# Substitutions at the interface between a nanobody and a galactitol transporter subunit

The nanobody covers a β-strand and the neighbouring loops and helices of the *Lactobacillus* PTS galactitol transporter subunit IIB, a surface that combines exposed backbone with hydrophobic and charged side chains. All complexes described here are computational models, and the binding outcomes are predictions drawn from them, not measurements.

Target sequence: MKKKLLYVCCGTGIATSTILNKKVTDIVSDLKIPFEIVQCTVADIPAKVASRRPDLIVSSTMISADIGDVPVVLGQSLLTGIGKEKTVAKIKEILEG

Starting nanobody: QVQLQESGGGLVQPGGSLRLSCAASGFPFEEDNMYWVRQAPEKGLEWVSVINPDGDSTYYADSVKGRFTVSRDNAKNTLYLQMNSLKPEDAAQYYCAKIEDLPNGREILVRGQGTQVTVSS

Co-folded model of the target and the binder:
């Protein structure tokens, strides 16, 4: 049983990252798999990826740094509701692989 | 190739209005959510608004809600942003944008070259 690692990040706001984290947690809980979600900022992402490579990053903003092949989903639809269904499906597809 | 061309920016006094347009080509525009984003000097990219393919669902950043209206005309492949009651803090380079999938499961935001909105008293 392999535990999935997710990073949830936004530009600067911890509050926005916390809201996004809750939304992602609810989605991943439906998969009934072991997982860990780490909140971070976009600035932290290169160092965190180098230390612990995640299975998925869900971000409310662009990540321009080189992070290799790590899948990135832009999670703004989870905050706005517009396009949410596609975002949920993509997260599940990536994690169920 | 995705192409987005913004226009309609300019100089306006506080309280004034501008209407931005974005001409889209190179993709099936009528199938995508479309975004307005903006960038002020020395600031990051700020999300402004999104509109769904049919045009019947929209969302706005709290800072512009009630003053800005996003719309689209799918027959003309054109996205619009009506900006009323403009404030100095609205001054920025405005971009229309879409999300594009890369082969490795990575999403990126594709935008045009932008149009400048300047608000001065």
């Amino acid at each position: 049983m392999k535990k999935k690692l997710l990073y949830v990040c936004c530009g600067t706001g911890i509050a926005t990252s916390t809201i996004l984290n809750k939304k992602v947690t609810d989605i991943v809980s439906d998969l009934k798999i072991p997982f860990e979600i780490v909140q971070c900022t976009v600035a932290d992402i290169p160092a965190k990826v180098a230390s612990r490579r995640p299975d998925l990053i869900v971000s409310s903003t662009m990540i321009s740094a080189d992070i290799g092949d790590v899948p990135v989903v832009l999670g703004q639809s989870l905050l706005t509701g517009i396009g949410k269904e596609k975002t949920v499906a993509k997260i599940k597809e990536i994690l169920e692989g | 190739q995705v192409q987005l061309q913004e226009s309609g920016g300019g100089l306006v006094q506080p309280g004034g209005s501008l209407r931005l347009s974005c001409a889209a080509s190179g993709f099936p525009f009528e199938e995508d959510n479309m975004y307005w984003v903006r960038q002020a000097p020395e600031k990051g990219l700020e999300w402004v608004s999104v509109i769904n393919p049919d045009g019947d669902s929209t969302y706005y950043a709290d800072s512009v809600k009630g003053r800005f209206t996003v719309s689209r005309d799918n027959a003309k492949n054109t996205l619009y942003l009506q900006m009323n009651s403009l404030k100095p803090e609205d001054a920025a380079q405005y971009y229309c944008a879409k999300i594009e999938d890369l082969p490795n499961g990575r999403e990126i935001l594709v935008r045009g070259q932008g149009t400048q909105v300047t608000v001065s008293s």

Initially, the binder's third complementarity-determining region (CDR3) lies along target residues Val72 to Leu74, while CDR2 covers Thr80 and Ile82. Numbering is sequential along each chain and follows no antibody scheme. Each variant is made from the parent, the best design up to that point.

## 1. Asp101 to Tyr

Asp101, in CDR3, forms a salt bridge with target Lys90. Our model estimates that tyrosine here diminishes binding, so the parent stands. The variant cannot be placed reliably on the target, but loss of the charge pair is a plausible cause.

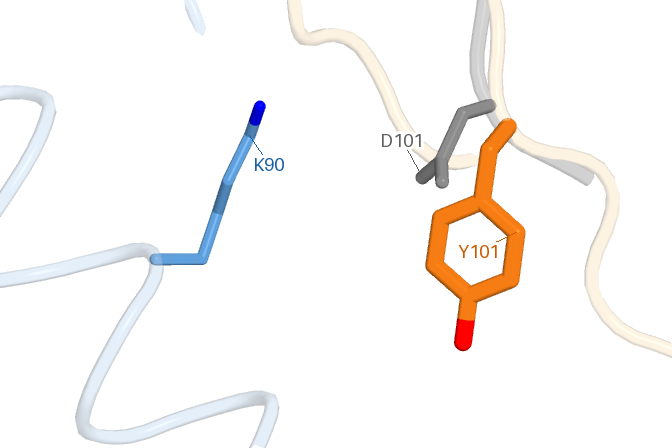
Asp101 to Tyr beside target Lys90, with the old side chain gray, the new one orange and the target blue. Each close-up shows one of several predicted models, with close polar atoms joined by dashes; the text goes by what most predictions agree on, which may be fewer bonds.

## 2. Asn33 to Asp

Asn33, in CDR1, grazes target Ile82 and Gly83. Aspartate seems favorable to predicted binding, and this variant becomes the parent. Its own contacts remain marginal and do not explain the gain. Elsewhere, binder Gly105 gains a backbone hydrogen bond with target Val72, while binder Glu107 loses contact with Lys90.

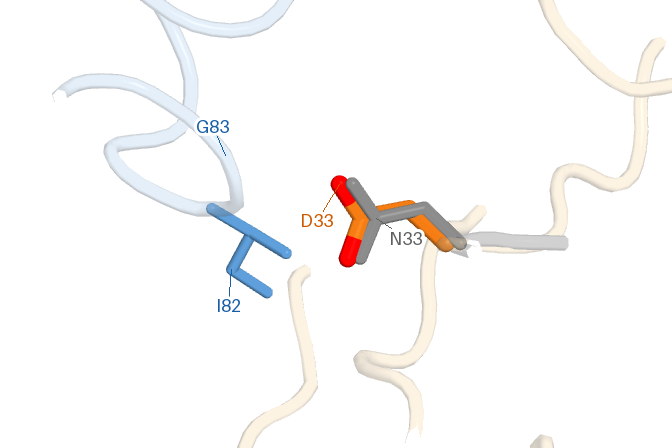
Asn33 to Asp beside target Ile82 and Gly83.

## 3. Ile108 to Glu

Ile108, in CDR3, only brushes target Leu74. Versus the parent, the glutamate variant is predicted to bind about equally well, and it is not retained. Glutamate is just as peripheral, which may explain why a charge is tolerated.

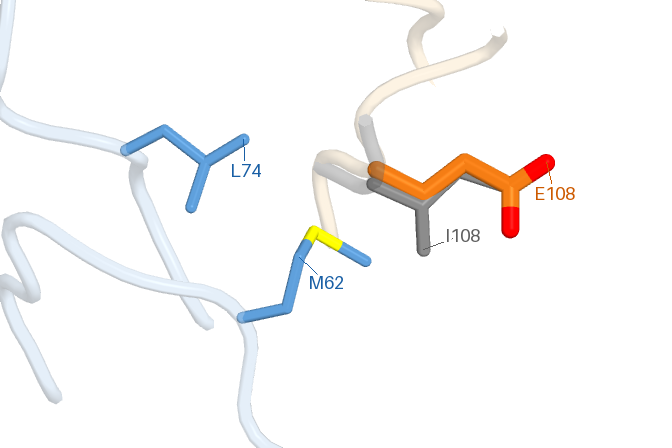
Ile108 to Glu near target Met62 and Leu74.

## 4. Asn52 to Phe, Tyr59 to Gln and Ile99 to Val

In CDR2, Asn52 skims target Ile82 and Tyr59 rests on Thr80; in CDR3, Ile99 meets target Leu74. Our model estimates that these substitutions greatly diminish binding, and they are discarded. No dependable pose emerges. Reduced packing at 59 and 99, or crowding at 52, could be responsible.

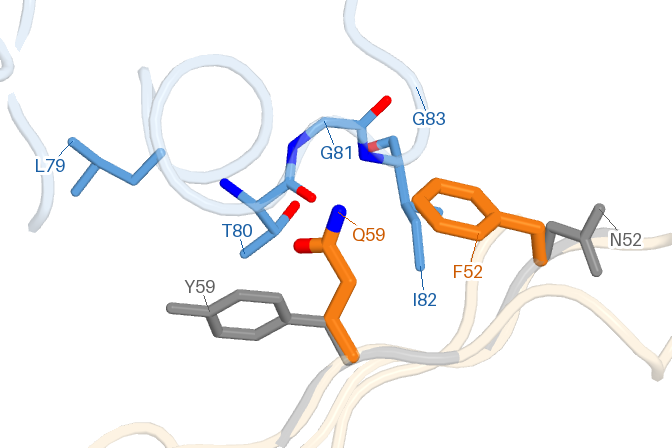
Tyr59 to Gln and Asn52 to Phe, laid onto the parent's pose beside target Leu79 to Gly83.

## 5. Ile51 to Leu, Ser57 to Thr and Leu109 to Thr

Target Ile82 contacts CDR2 at Ser57 and, faintly, Ile51, while target Met62 lies against Leu109 of CDR3. The combination appears strongly unfavorable to predicted binding and is dropped. Its placement is uncertain. A small, polar threonine may suit methionine less than leucine does, although the CDR2 changes could also contribute.

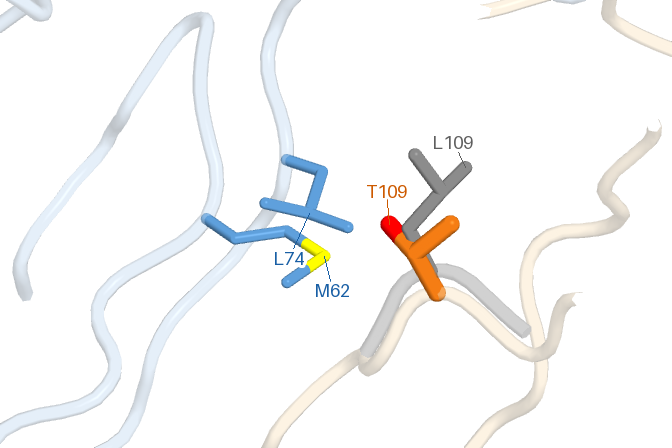
Leu109 to Thr near target Met62 and Leu74.

## 6. Asp33 to Asn, Asn104 to Lys and Ile108 to Glu

All three binder residues are peripheral: Asp33 near target Ile82 and Gly83, Asn104 near Asp69 and Pro71, and Ile108 near Leu74. Versus the parent, this variant is predicted to be the weaker binder and is set aside. Lys104 nevertheless forms a salt bridge with target Asp69. Given variants 2 and 3, the reversion at 33 is the likeliest cost.

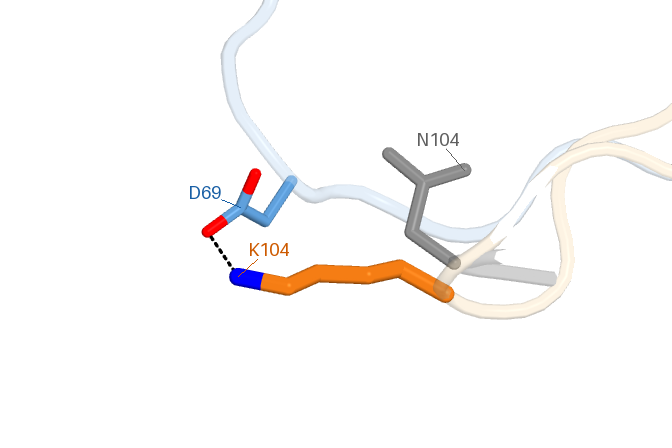
Asn104 to Lys beside target Asp69.

## 7. Gly105 to Tyr and Ile108 to Glu

In CDR3, Gly105 pairs with the backbone of target Val72, and Ile108 borders Leu74. Our model estimates that the substitutions boost binding, and both enter the parent.

Tyr105 keeps the backbone bond, lies against target Pro71, Glu93 and Ile94, and hydrogen-bonds to Glu93. Binder Glu107 also regains its salt bridge with Lys90. Because Glu108 alone is neutral in variant 3, the gain probably comes from tyrosine covering surface that glycine cannot reach.

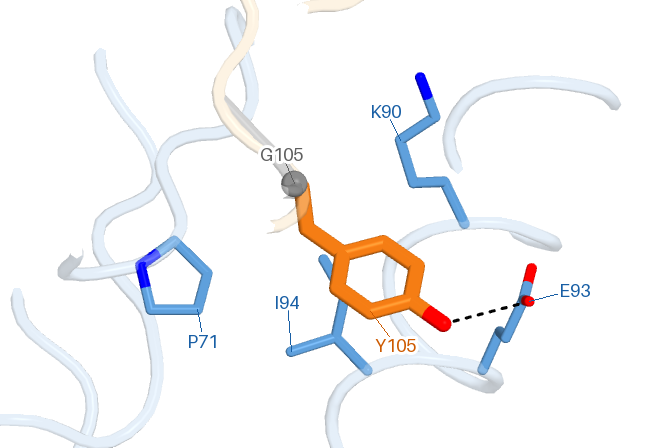
Gly105 to Tyr among target Pro71, Lys90, Glu93 and Ile94.

## 8. Asp33 to Ala and Asn52 to Leu

Both binder residues lightly contact target Ile82, and Asp33 also approaches Gly83. In the model, the pair seems highly unfavorable to binding, so the parent is kept. Leu52 settles against Ile82, but Ala33 has no stable contact and binder Val50 leaves target Thr80. These positions may need polar residues to support the loops, though their effects cannot be separated.

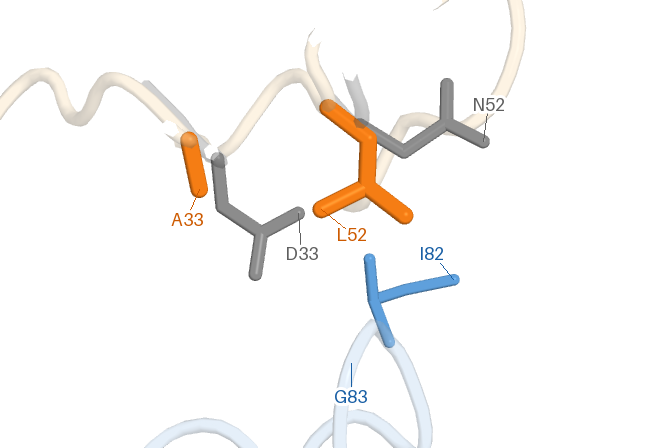
Asn52 to Leu and Asp33 to Ala beside target Ile82 and Gly83.

## 9. Asn104 to Arg

Asn104, in CDR3, sits at the fringe of target Asp69 and Pro71. Versus the parent, the arginine variant is expected to bind about as well, and it is not adopted. Arg104 forms a salt bridge with Asp69, and binder Glu108 meets target Met62. The cost of desolvating the charges may offset their attraction.

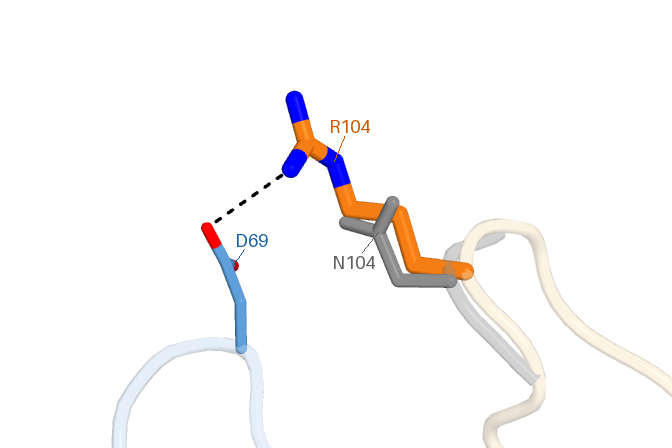
Asn104 to Arg beside target Asp69.

## 10. Ser57 to Lys and Thr58 to Met

In CDR2, Ser57 rests against target Ile82, which Thr58 scarcely reaches. Our model estimates that the substitutions leave binding essentially unchanged, and the parent stands. Both contacts persist as before, suggesting that the longer side chains add little buried surface.

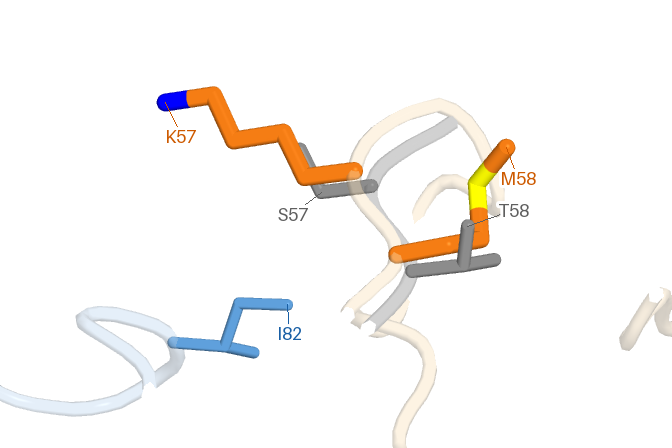
Ser57 to Lys and Thr58 to Met beside target Ile82.

## 11. Thr58 to Met and Asp101 to Glu

Binder Thr58 grazes target Ile82, and Asp101 pairs with target Lys90. The substitutions seem inconsequential for predicted binding and are not kept. Met58 stays peripheral and Glu101 preserves the salt bridge, so charge may matter more than length at 101. Binder Arg106 shifts a hydrogen bond from the backbone of target Gly68 to that of Ile63.

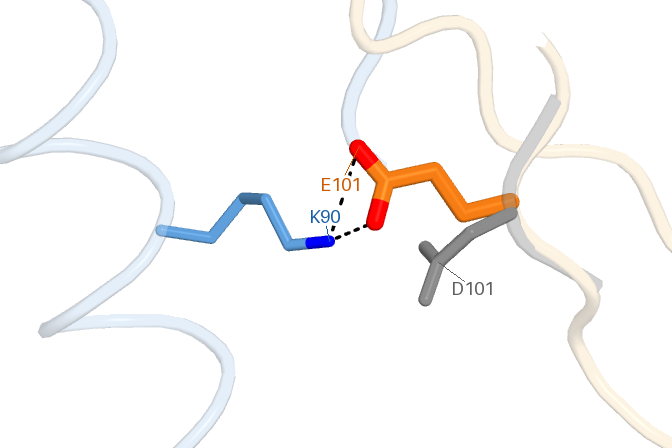
Asp101 to Glu beside target Lys90.

## 12. Asp33 to Thr and Tyr35 to Thr

In CDR1, Asp33 borders target Ile82 and Gly83, while Tyr35 leans on Gln76. Versus the parent, this variant is computed to be the weaker binder and is discarded. Thr35 makes no lasting contact, binder Trp47 loses its hydrogen bond to Gln76, and binder Val50 leaves Thr80. Removing either the ring or the charge could account for the decline.

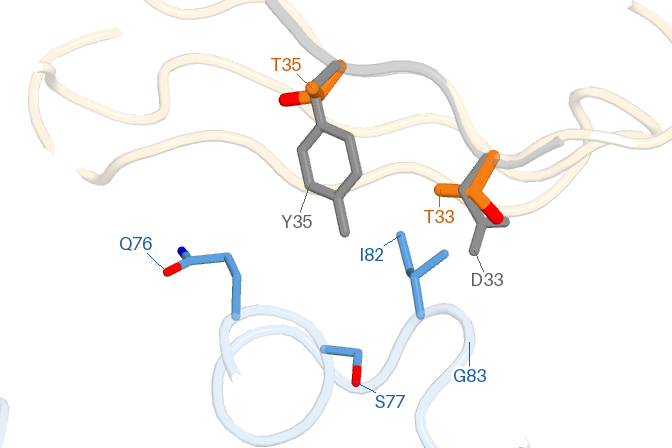
Asp33 to Thr and Tyr35 to Thr near target Gln76, Ser77, Ile82 and Gly83.

## 13. Tyr59 to Asp

Binder Tyr59 lies against target Thr80. Our model estimates that aspartate diminishes binding, so tyrosine stays. Asp59 still reaches Thr80, but framework Trp47 now also contacts that residue and loses its hydrogen bonds to target Ser60 and Gln76. The aromatic ring may therefore help to position Trp47.

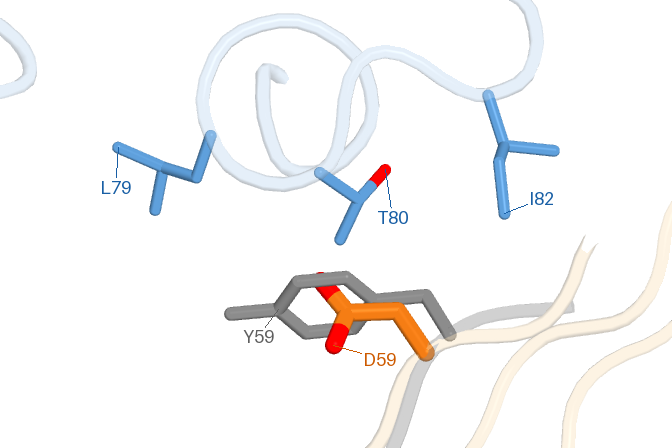
Tyr59 to Asp near target Leu79, Thr80 and Ile82.

## 14. Glu30 to Ser, Thr58 to Met and Asp101 to Glu

Glu30, in CDR1, has no persistent target contact; Thr58 skims target Ile82, and Asp101 pairs with Lys90. The set appears to make little difference to modelled binding and is not retained. Glu101 keeps the salt bridge and lies against Lys90, while Ser30 and Met58 are probably too peripheral to matter.

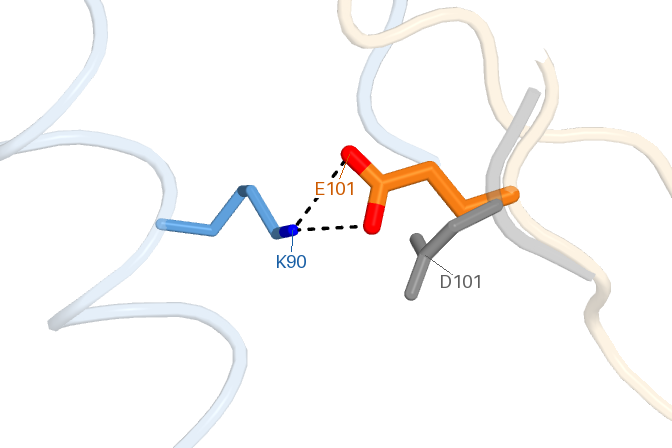
Asp101 to Glu with target Lys90.

## 15. Tyr59 to Asn and Tyr105 to Ile

Binder Tyr59 covers target Thr80, and Tyr105 covers Pro71, Glu93 and Ile94. Versus the parent, this variant is predicted to be much the weaker binder and is dropped.

Ile105 keeps the Val72 backbone bond and the contacts with Pro71 and Ile94, but loses Glu93. Asn59 hydrogen-bonds to the Thr80 backbone, yet binder Trp47 loses its hydrogen bonds, as in variant 13. Both missing rings plausibly contribute.

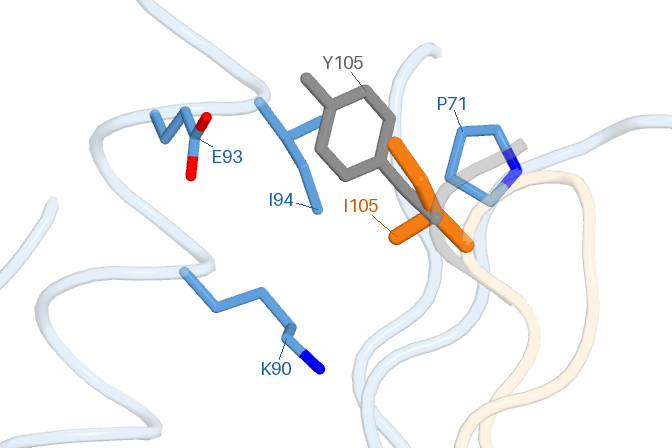
Tyr105 to Ile among target Pro71, Lys90, Glu93 and Ile94.

## 16. Asp54 to Gly and Asp101 to Glu

Asp54, in CDR2, has no regular partner on the target, whereas Asp101 pairs with target Lys90. Our model estimates no appreciable change in binding, and the parent stands. Gly54 is likewise unengaged and Glu101 maintains the salt bridge, which probably explains the tolerance.

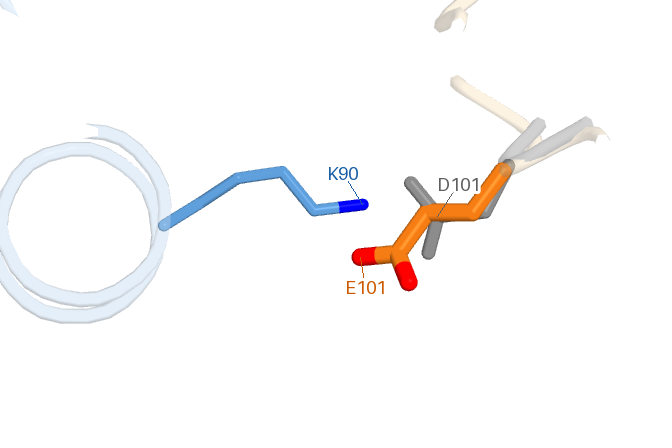
Asp101 to Glu next to target Lys90.

## 17. Ser57 to Lys

Binder Ser57 contacts target Ile82. On its own, lysine seems inconsequential for predicted binding and is not adopted. It makes the same contact, as in variant 10, perhaps leaving its charged tip in solvent.

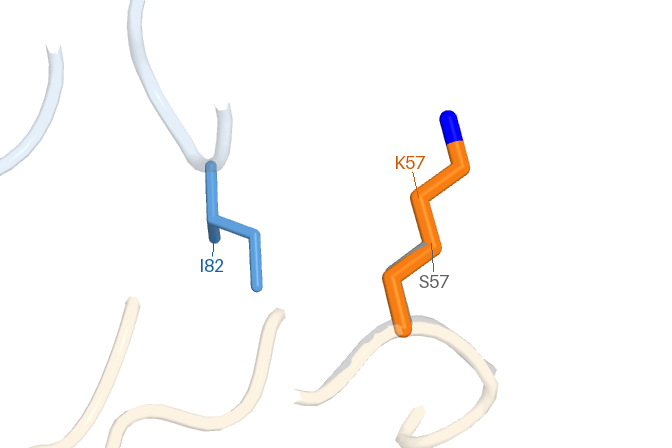
Ser57 to Lys beside target Ile82.

## 18. Asp101 to Glu, Pro103 to Arg and Asn104 to Arg

In CDR3, Asp101 pairs with target Lys90, Pro103 has no stable contact, and Asn104 brushes target Asp69 and Pro71. Versus the parent, this variant is predicted to be the stronger binder, and all three substitutions are carried forward.

Arg103 forms a salt bridge with Asp69 and a hydrogen bond to the backbone of target Gly68. Glu101 holds Lys90, although binder Glu107 releases it, and Arg104 has no consistent partner. Since Glu101 and Arg104 appear in earlier neutral variants, Arg103 is a plausible source of the gain, but it is not tested alone.

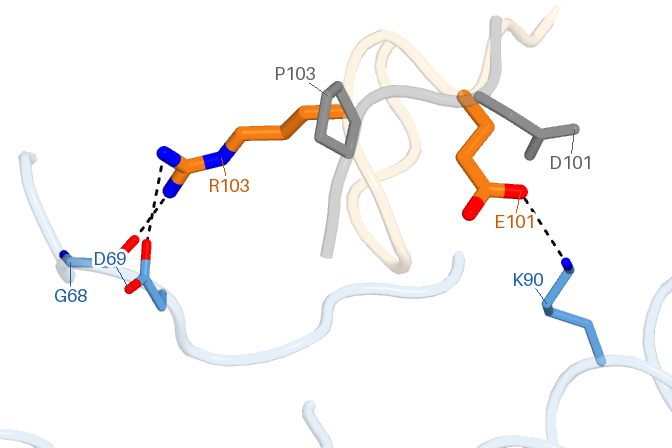
Asp101 to Glu and Pro103 to Arg near target Gly68, Asp69 and Lys90.

## 19. Arg103 to Asn, Glu107 to Trp and Leu109 to Val

Binder Arg103 engages target Gly68 and Asp69, Glu107 lies along the target strand with hydrogen bonds to the Val72 and Leu74 backbone, and Leu109 meets Met62. Our model estimates that the substitutions sharply diminish binding, and the parent is kept. Without a reliable pose the cause is uncertain: tryptophan may crowd the strand, while the shorter residues may fall short of their partners.

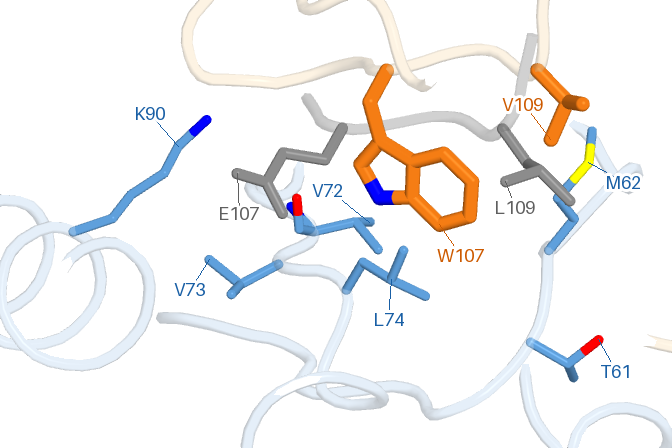
Glu107 to Trp and Leu109 to Val near target Met62, Val72 to Leu74, and Lys90.

## What the target asks of a binder

Variant 18 is the best design overall, with a confidently modelled interface and far better predicted binding than the starting nanobody. It carries Asn33 to Asp, Asp101 to Glu, Pro103 to Arg, Asn104 to Arg, Gly105 to Tyr and Ile108 to Glu.

Final nanobody: QVQLQESGGGLVQPGGSLRLSCAASGFPFEEDDMYWVRQAPEKGLEWVSVINPDGDSTYYADSVKGRFTVSRDNAKNTLYLQMNSLKPEDAAQYYCAKIEELRRYREELVRGQGTQVTVSS

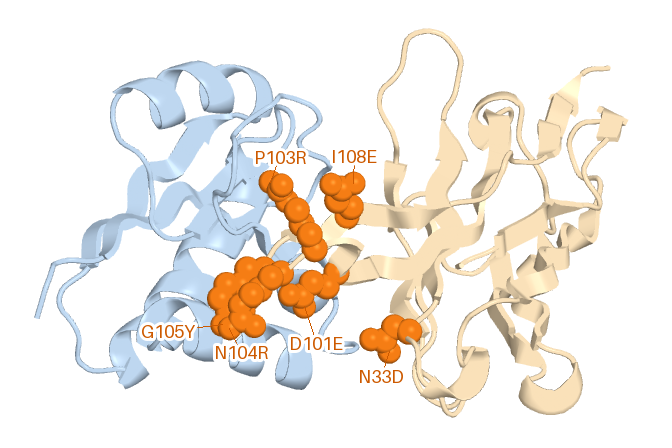
The final complex, with the target pale blue, the binder pale orange and side chains that differ from the start as orange spheres.

The predictions favor a CDR3 whose backbone pairs with target Val72 through positions 105 and 107. They favor tyrosine at 105, covering target Pro71 and Ile94 and bonding to Glu93, with either acidic residue at 101 facing Lys90 and probably arginine at 103 facing Gly68 and Asp69. Binder Arg106 and Glu107 hydrogen-bond to target backbone, while Ile99 and Leu109 supply hydrophobic contact with Leu74 and Met62, although none of these four is varied alone.

Outside CDR3, the predictions favor aspartate at 33 and retention of the aromatic Tyr35, Trp47 and Tyr59, with Val50, around target Gln76, Thr80 and Ile82. Binder positions 30, 54, 57, 58, 104 and 108 tolerate change with little predicted effect, and an added salt bridge does not always help. The changes to avoid are tyrosine in place of the acid at 101, small polar residues at 59, and combinations that remove Asp33 or the interface tyrosines, make 52 hydrophobic or shorten Leu109.